Substitutions at an antibody interface with molybdopterin synthase

The antibody Fv examined here covered a mixed surface of helices, strands and loops on the molybdopterin synthase catalytic subunit from Alphaproteobacteria. Aromatic rings, prolines and a methionine lay there beside charged side chains.

Target sequence: MGVRVQTDPFNAGAELKTFSSVQTNAGAVVTFTGIVRDLPDNPLAFMEIEHYPGMTEKALEKICDTAIERWKLADALVIHRYGKLTAGEDIMMVATASKHRKDAFEAAEFLMDYLKSRAPFWKKEHAKDGADWVAQRSEDEDALNRW

Starting heavy and light variable domains: VH: QVQLPESGPRLVKPSETLSLTCSVSGESVDGSILLWTWIRQHPGKGLEWIGNILVVVLQNYSPSLKTRLTISIDTSKNQFYLRLNSATAADTAVYYCARINIGPPREEGPSNAMHVWGQGTTVTVSS VL: DIVMTQSPLSLPVTPGEPASISCRSSQSLLQSNGYNYFDWYLQKPGQSPQLLIYLVSNRASGVPDRFSGSGSGTYFTLKISRVEAEDVGVYYCMQGLRMRLTFGQGTKVEIK

Predicted starting complex, target first:
Amino acid sequence: MGVRVQTDPFNAGAELKTFSSVQTNAGAVVTFTGIVRDLPDNPLAFMEIEHYPGMTEKALEKICDTAIERWKLADALVIHRYGKLTAGEDIMMVATASKHRKDAFEAAEFLMDYLKSRAPFWKKEHAKDGADWVAQRSEDEDALNRW
Amino acid sequence: QVQLPESGPRLVKPSETLSLTCSVSGESVDGSILLWTWIRQHPGKGLEWIGNILVVVLQNYSPSLKTRLTISIDTSKNQFYLRLNSATAADTAVYYCARINIGPPREEGPSNAMHVWGQGTTVTVSS
Amino acid sequence: DIVMTQSPLSLPVTPGEPASISCRSSQSLLQSNGYNYFDWYLQKPGQSPQLLIYLVSNRASGVPDRFSGSGSGTYFTLKISRVEAEDVGVYYCMQGLRMRLTFGQGTKVEIK
């Protein structure tokens, strides 16, 4: 199980290859990568992501441990950046490994849903018209209801 | 507006368990990134942090109390709880619940500030 | 544990005059993210504590601008530019650098 919270960029393809290559008893790997998107009508100059050092890492570790236990995962990986990011940069990734694909998919969705709603990260978008902190969306909270 | 009334027995016998409830109204106890917090104040003394719970993730406890302390949450009742086992006279205090909002402030960044407080409940540990 | 030491512990005041309370922490409260995790609380007589200033210098909602906070690292100051009768009570500093919160001893502010 791996949890990393970092300012430095990461290579999602290389991380996935490394993660997959060490699985000895898994038949499925699922991954998701979140990226900074650009808005055509109001281009994003950069995104600023803050976290709560210590607490963010522990929250992610707990969320990962829960997914591993619930879906009997062989392994799980979460990498999340903070600091200044520009459009096209990878923000975060998750990867799950399991015997069967259903568990790997469901656990990856669980990780994403809980990361978005329960991990202490805050995003500030800097566009040409100004900057604002991104509000928590009600649909992110609603996604937790299925778990 | 968010309100945090505390409730529970006001008199506890030594060696028994001190049990308190914080009833949350005006918002969901399992929303967003909220730290639900217990503070106590001994007679004539200052404030002492007991612990908190980050919903669905983890508890943080005062080191001096952690061997006797459990903080838990019941989302169906919109409540969170304090249990302090093996109570002694030294546990006599006013107990407060409080809320820390560590979600996105518009300009100030993350904080452990307690923006909302309950009114407090007095617990006496005595024979 | 991070020890928070307030000075003075008792502060008699005259309405209309300025007042100042200091707080020293046993460790720097400056986190690598650039924030000092330091707050001030006021407990008025017979009331629950209320947040006054958070992250050193930000006034909580409804707090008059006669209250100001400053400082960094290990030394922090609360100033009241013109004390009013309603400002009496016990003032507490608090650190939240780690998830283990600690308070200062309190400064009792009362009218002379």

All structures and binding outcomes were computational predictions, and none was tested by experiment. Binder residues are labelled heavy or light, and all others belong to the target. Numbering is sequential along each chain and follows no antibody scheme. Each step was made on, and compared with, the best design so far, called the reference.

Step 1. Heavy L54Y and light R98G together improved the modelled interface and entered the reference. Heavy Leu54 had only grazed Met55 and Ala59, whereas the tyrosine packed against Met55 and Arg118 and hydrogen-bonded to the Arg118 backbone. Light position 98 remained marginal, and heavy Ile102 and heavy Pro110 lost contacts with Trp122. The tyrosine's reach and hydroxyl plausibly explained the gain, although neither substitution was tested alone.

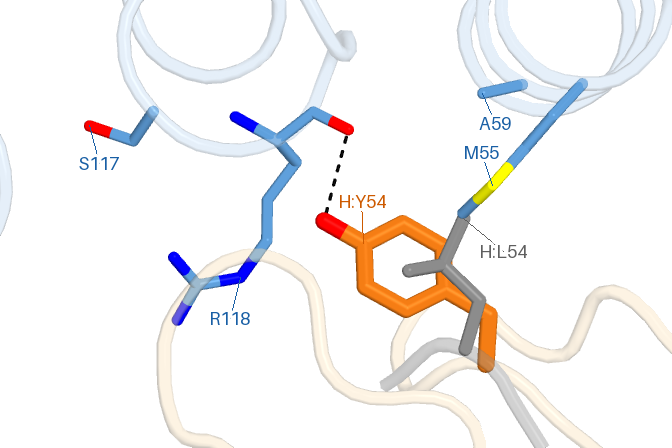
Heavy L54Y is shown with the old side chain in gray, the new one in orange, and target Met55, Ala59, Ser117 and Arg118 in blue. Here and below, any dashes link polar atoms that lie close in one sampled model; a bond that most other predictions lack is treated as absent in the text.

Step 2. The predicted effect of heavy I33M with heavy V56D was positive, and both were carried forward. Heavy Val56 had rested against Tyr114 and Arg118; the aspartate made a hydrogen bond to the first and a salt bridge to the second. Heavy Met33 kept the isoleucine's contact with Pro120 but not with Arg118. A carboxylate suits neighbouring hydroxyl and guanidinium groups, though its share of the gain could not be separated.

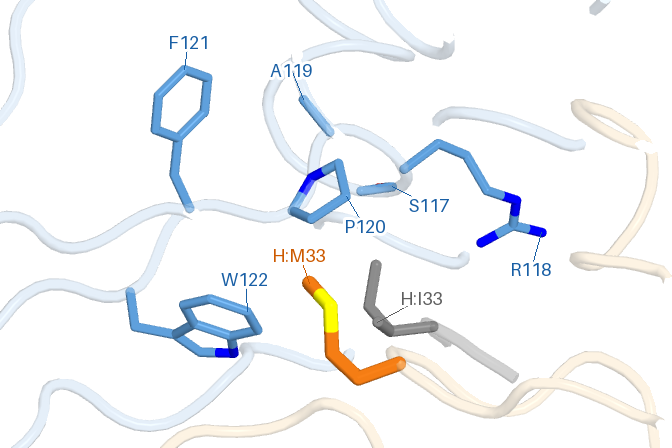
Heavy I33M is shown beside the target segment from Ser117 to Trp122.

Step 3. Light Y37S and light G98K left the modelled interface about level, so the reference stood. The serine gave up the tyrosine's packing against Tyr52, and the lysine scarcely reached Lys58. New contacts from heavy Pro110 to Tyr52 and Trp122 may have compensated.

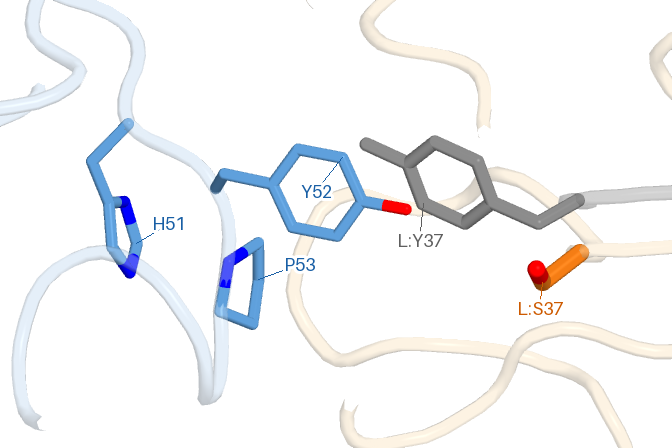
Light Y37S is shown with target His51, Tyr52 and Pro53.

Step 4. With heavy Y54D and heavy N60R, the modelled interface deteriorated sharply, and the pair was rejected. The antibody could no longer be placed reliably, leaving its new contacts unknown. Likely causes were the loss of the ring against Met55 and Arg118, or a positive charge near Lys58, which heavy Asn60 had brushed.

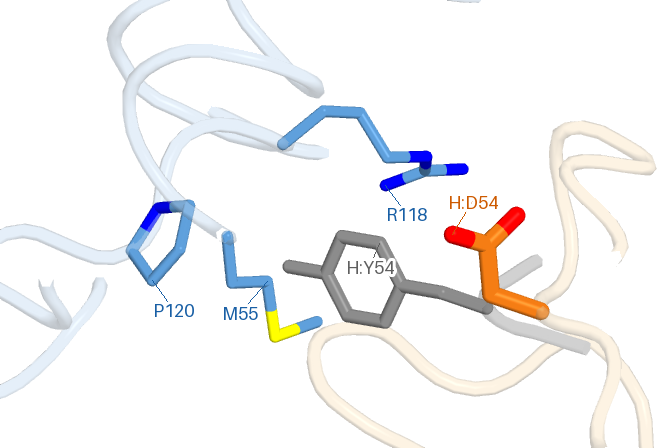
Heavy Y54D is shown with target Met55, Arg118 and Pro120.

Step 5. Light Y35L had a neutral predicted effect and was not retained. This CDR-L1 tyrosine had packed against Glu50 and hydrogen-bonded to it, while leucine made no lasting contact. The interaction therefore appeared dispensable.

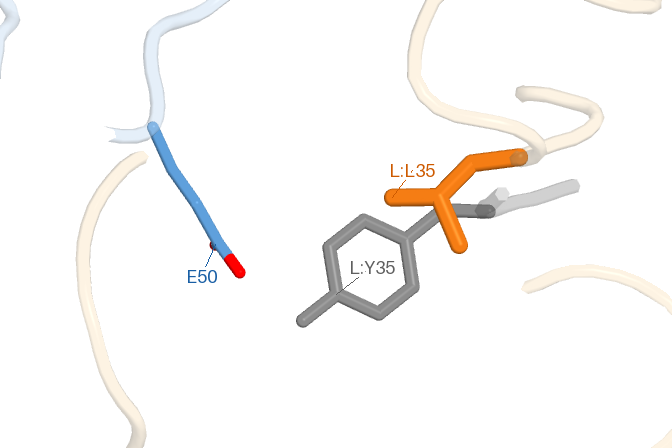
Light Y35L is shown with target Glu50.

Step 6. Combining light S32T with light Y35F made little predicted difference, and the reference was unchanged. The threonine, like the serine, only skimmed the target near Tyr82. Phenylalanine, lacking the hydroxyl, lost hold of Glu50, again with no evident cost.

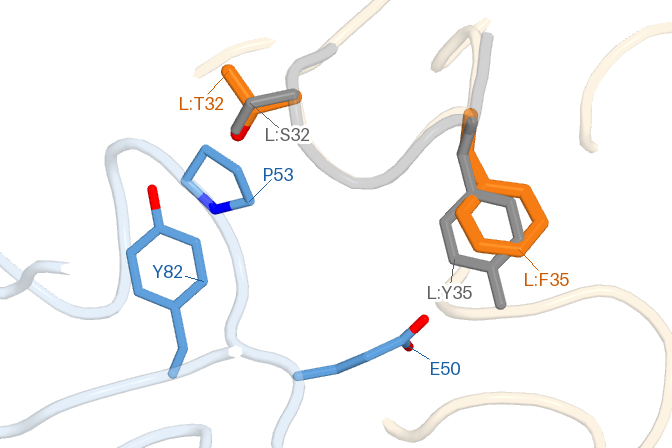
Light S32T and light Y35F are shown with target Glu50, Pro53 and Tyr82.

Step 7. Heavy V57Q and light M99Y had a negative predicted effect and were discarded. Heavy Val57 had nestled against Ala59, Lys62 and Arg118, but the longer, polar glutamine found no stable partner. Light Tyr99 lay against Gly54 and Lys58, whereas the methionine had met Tyr52 and Met55. Heavy Asp56 also lost its bond to Tyr114. Either substitution could have disturbed the fit.

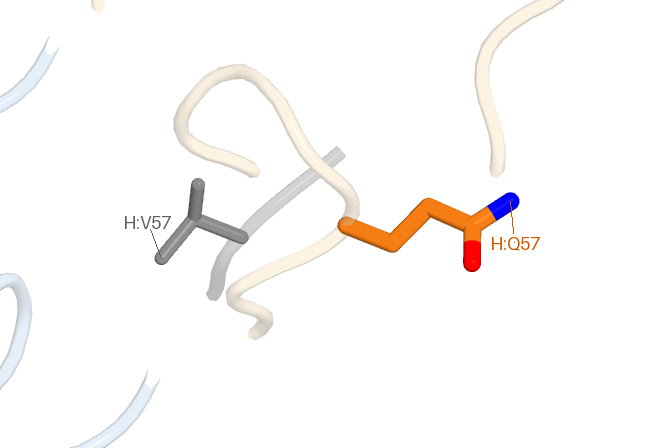
Heavy V57Q is shown with the old binder laid onto the new pose and no target residue near enough to draw.

Step 8. For heavy I102K with heavy G103Y, the predicted effect was strongly negative, and the reference stayed. In CDR-H3, heavy Ile102 had packed against Tyr52 and Met55, while lysine held no consistent contact. Heavy Tyr103 leaned on Trp122, which the glycine had hardly reached. A charge at a hydrophobic patch was a plausible cause, but this pair alone could not establish it.

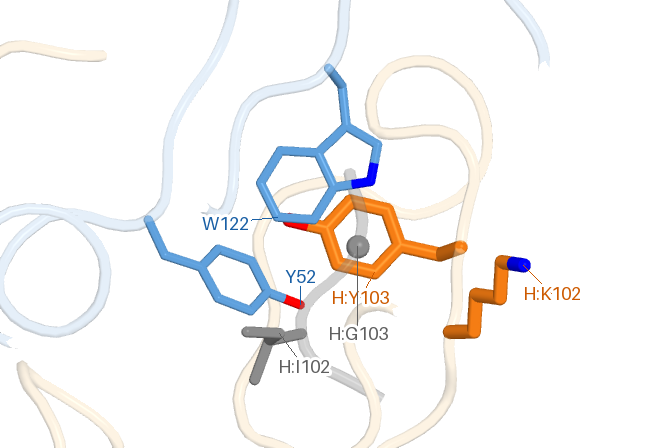
Heavy I102K and heavy G103Y are shown with target Tyr52 and Trp122, the old binder laid onto the new pose.

Step 9. Heavy Y54E and heavy I102F caused a large deterioration of the modelled interface and were dropped. The phenylalanine found nonpolar partners in Met55, Pro120 and Trp122, though not Tyr52. The glutamate kept only a glancing contact with Arg118, and heavy Asp56 lost both its salt bridge and its hydrogen bond. Together with step 4, this suggested that an acid could not replace heavy Tyr54, although both steps carried a second substitution.

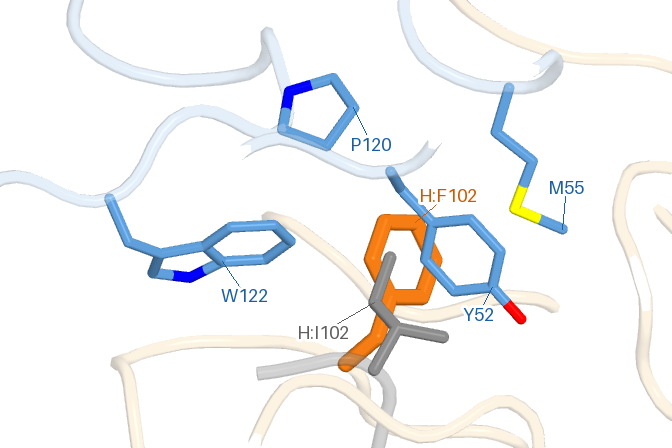
Heavy I102F is shown with target Tyr52, Met55, Pro120 and Trp122.

Step 10. After heavy P104D and heavy P105K, the modelled interface deteriorated, and neither was kept. Heavy Pro104 had lain against Trp122 and Trp133, which the aspartate did not engage. Heavy Lys105 reached both rings, replacing a proline without stable contacts. A flexible chain may have been a poor stand-in for a rigid ring against these tryptophans, and removing two prolines may have loosened the loop.

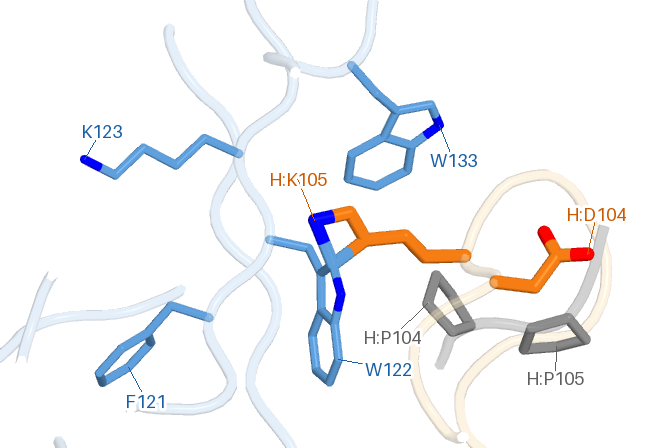
Heavy P104D and heavy P105K are shown with target Phe121, Trp122, Lys123 and Trp133, the old binder laid onto the new pose.

Step 11. The pairing of heavy L58Q and heavy R106Y was negative in predicted effect and was set aside. Heavy Leu58 had spanned Lys58, Ala59 and Lys62, whereas glutamine retained only Lys58. The tyrosine largely lost the arginine's packing against Trp133. The antibody also shifted, shedding CDR-H2 contacts with Tyr114 and Arg118, so the cost could not be assigned to one site.

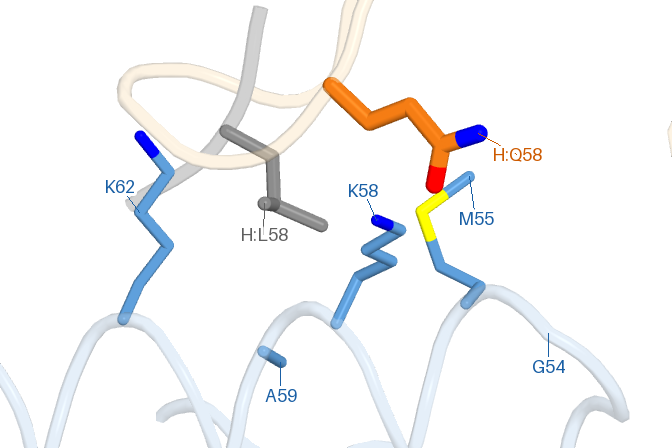
Heavy L58Q is shown with target Gly54, Met55, Lys58, Ala59 and Lys62.

Step 12. Heavy G103Y alone was neutral in predicted effect and was not adopted. The tyrosine added packing against Trp122 and a hydrogen bond to Glu50, while heavy Pro104 lost Trp133. Its tolerance here pointed to heavy I102K as the main liability in step 8.

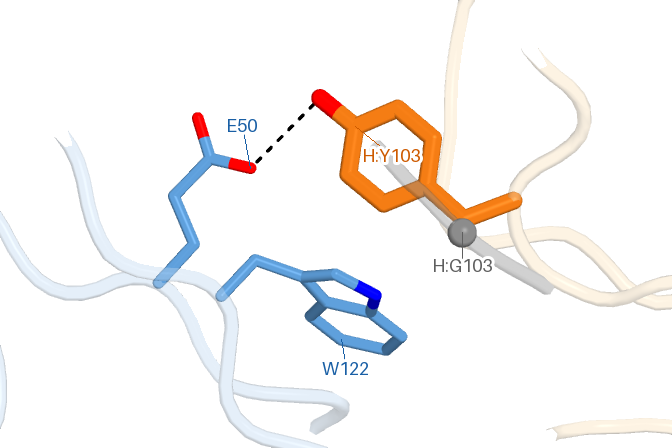
Heavy G103Y is shown with target Glu50 and Trp122.

Step 13. With heavy L58D, the modelled interface deteriorated, and leucine remained in the reference. The aspartate formed a salt bridge with Lys62 but abandoned Lys58 and Ala59. The ion pair apparently did not repay the loss of broader nonpolar contact along this helix, consistent with the glutamine in step 11.

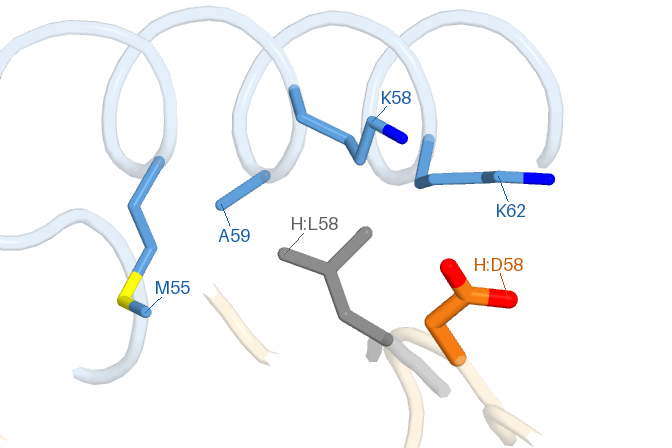
Heavy L58D is shown with target Met55, Lys58, Ala59 and Lys62.

Step 14. Light M99G had a positive predicted effect and joined the reference. The CDR-L3 methionine had packed against Tyr52 and Met55; glycine instead hydrogen-bonded to Tyr52 through its own backbone. Heavy Leu35 gained contact with Met55 and heavy Tyr54 with Pro120, although heavy Leu58 lost Ala59 and heavy Asp30 approached the similarly charged Glu141. Removing the side chain may have let the neighbouring loops settle more closely.

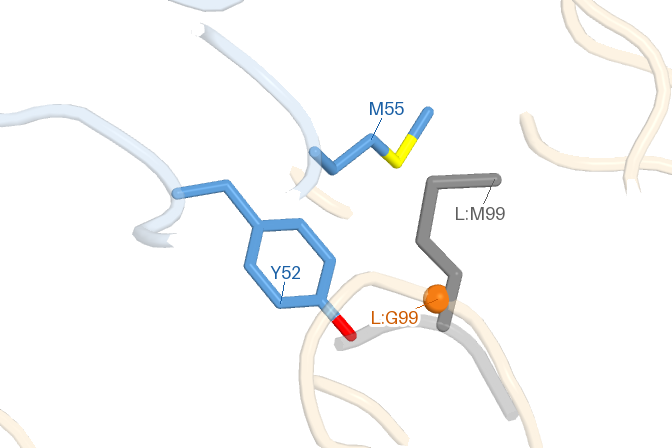
Light M99G is shown with target Tyr52 and Met55.

The best design was that of step 14, carrying heavy I33M, L54Y and V56D with light R98G and M99G. Its interface was confidently modelled and greatly improved over the start.

Final sequences: VH: QVQLPESGPRLVKPSETLSLTCSVSGESVDGSMLLWTWIRQHPGKGLEWIGNIYVDVLQNYSPSLKTRLTISIDTSKNQFYLRLNSATAADTAVYYCARINIGPPREEGPSNAMHVWGQGTTVTVSS VL: DIVMTQSPLSLPVTPGEPASISCRSSQSLLQSNGYNYFDWYLQKPGQSPQLLIYLVSNRASGVPDRFSGSGSGTYFTLKISRVEAEDVGVYYCMQGLGGRLTFGQGTKVEIK

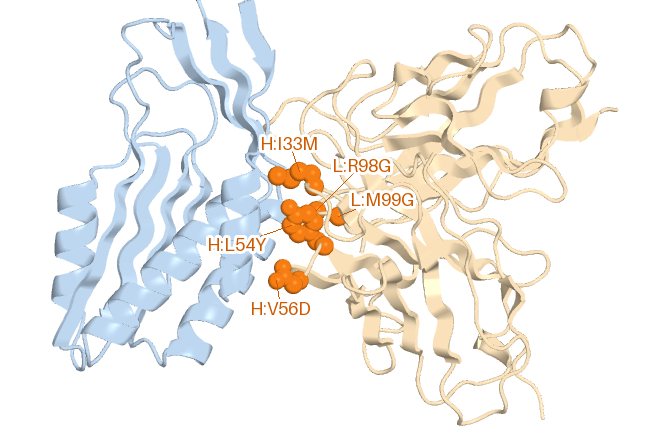
The final complex is shown with the target in pale blue, the binder in pale orange, and side chains that differ from the start as orange spheres.

Overall, the predictions favored an interface centred on CDR-H2: heavy Tyr54 against Met55, Arg118 and Pro120, heavy Asp56 paired with Tyr114 and Arg118, and aliphatic side chains at heavy positions 57 and 58 along the helix bearing Lys58 and Lys62. They also favored hydrophobic heavy Ile102 against Tyr52 and Met55, heavy Pro104 against the tryptophans, and glycine at light position 99. Only the preferences at heavy 58 and light 99 rested on single substitutions. Light positions 32, 35, 37 and 98 and heavy position 103 tolerated change. The predictions argued against acids at heavy 54, lysine at heavy 102, polar replacements at heavy 57 and 58, and exchanging heavy Pro104 and heavy Pro105 for charged residues.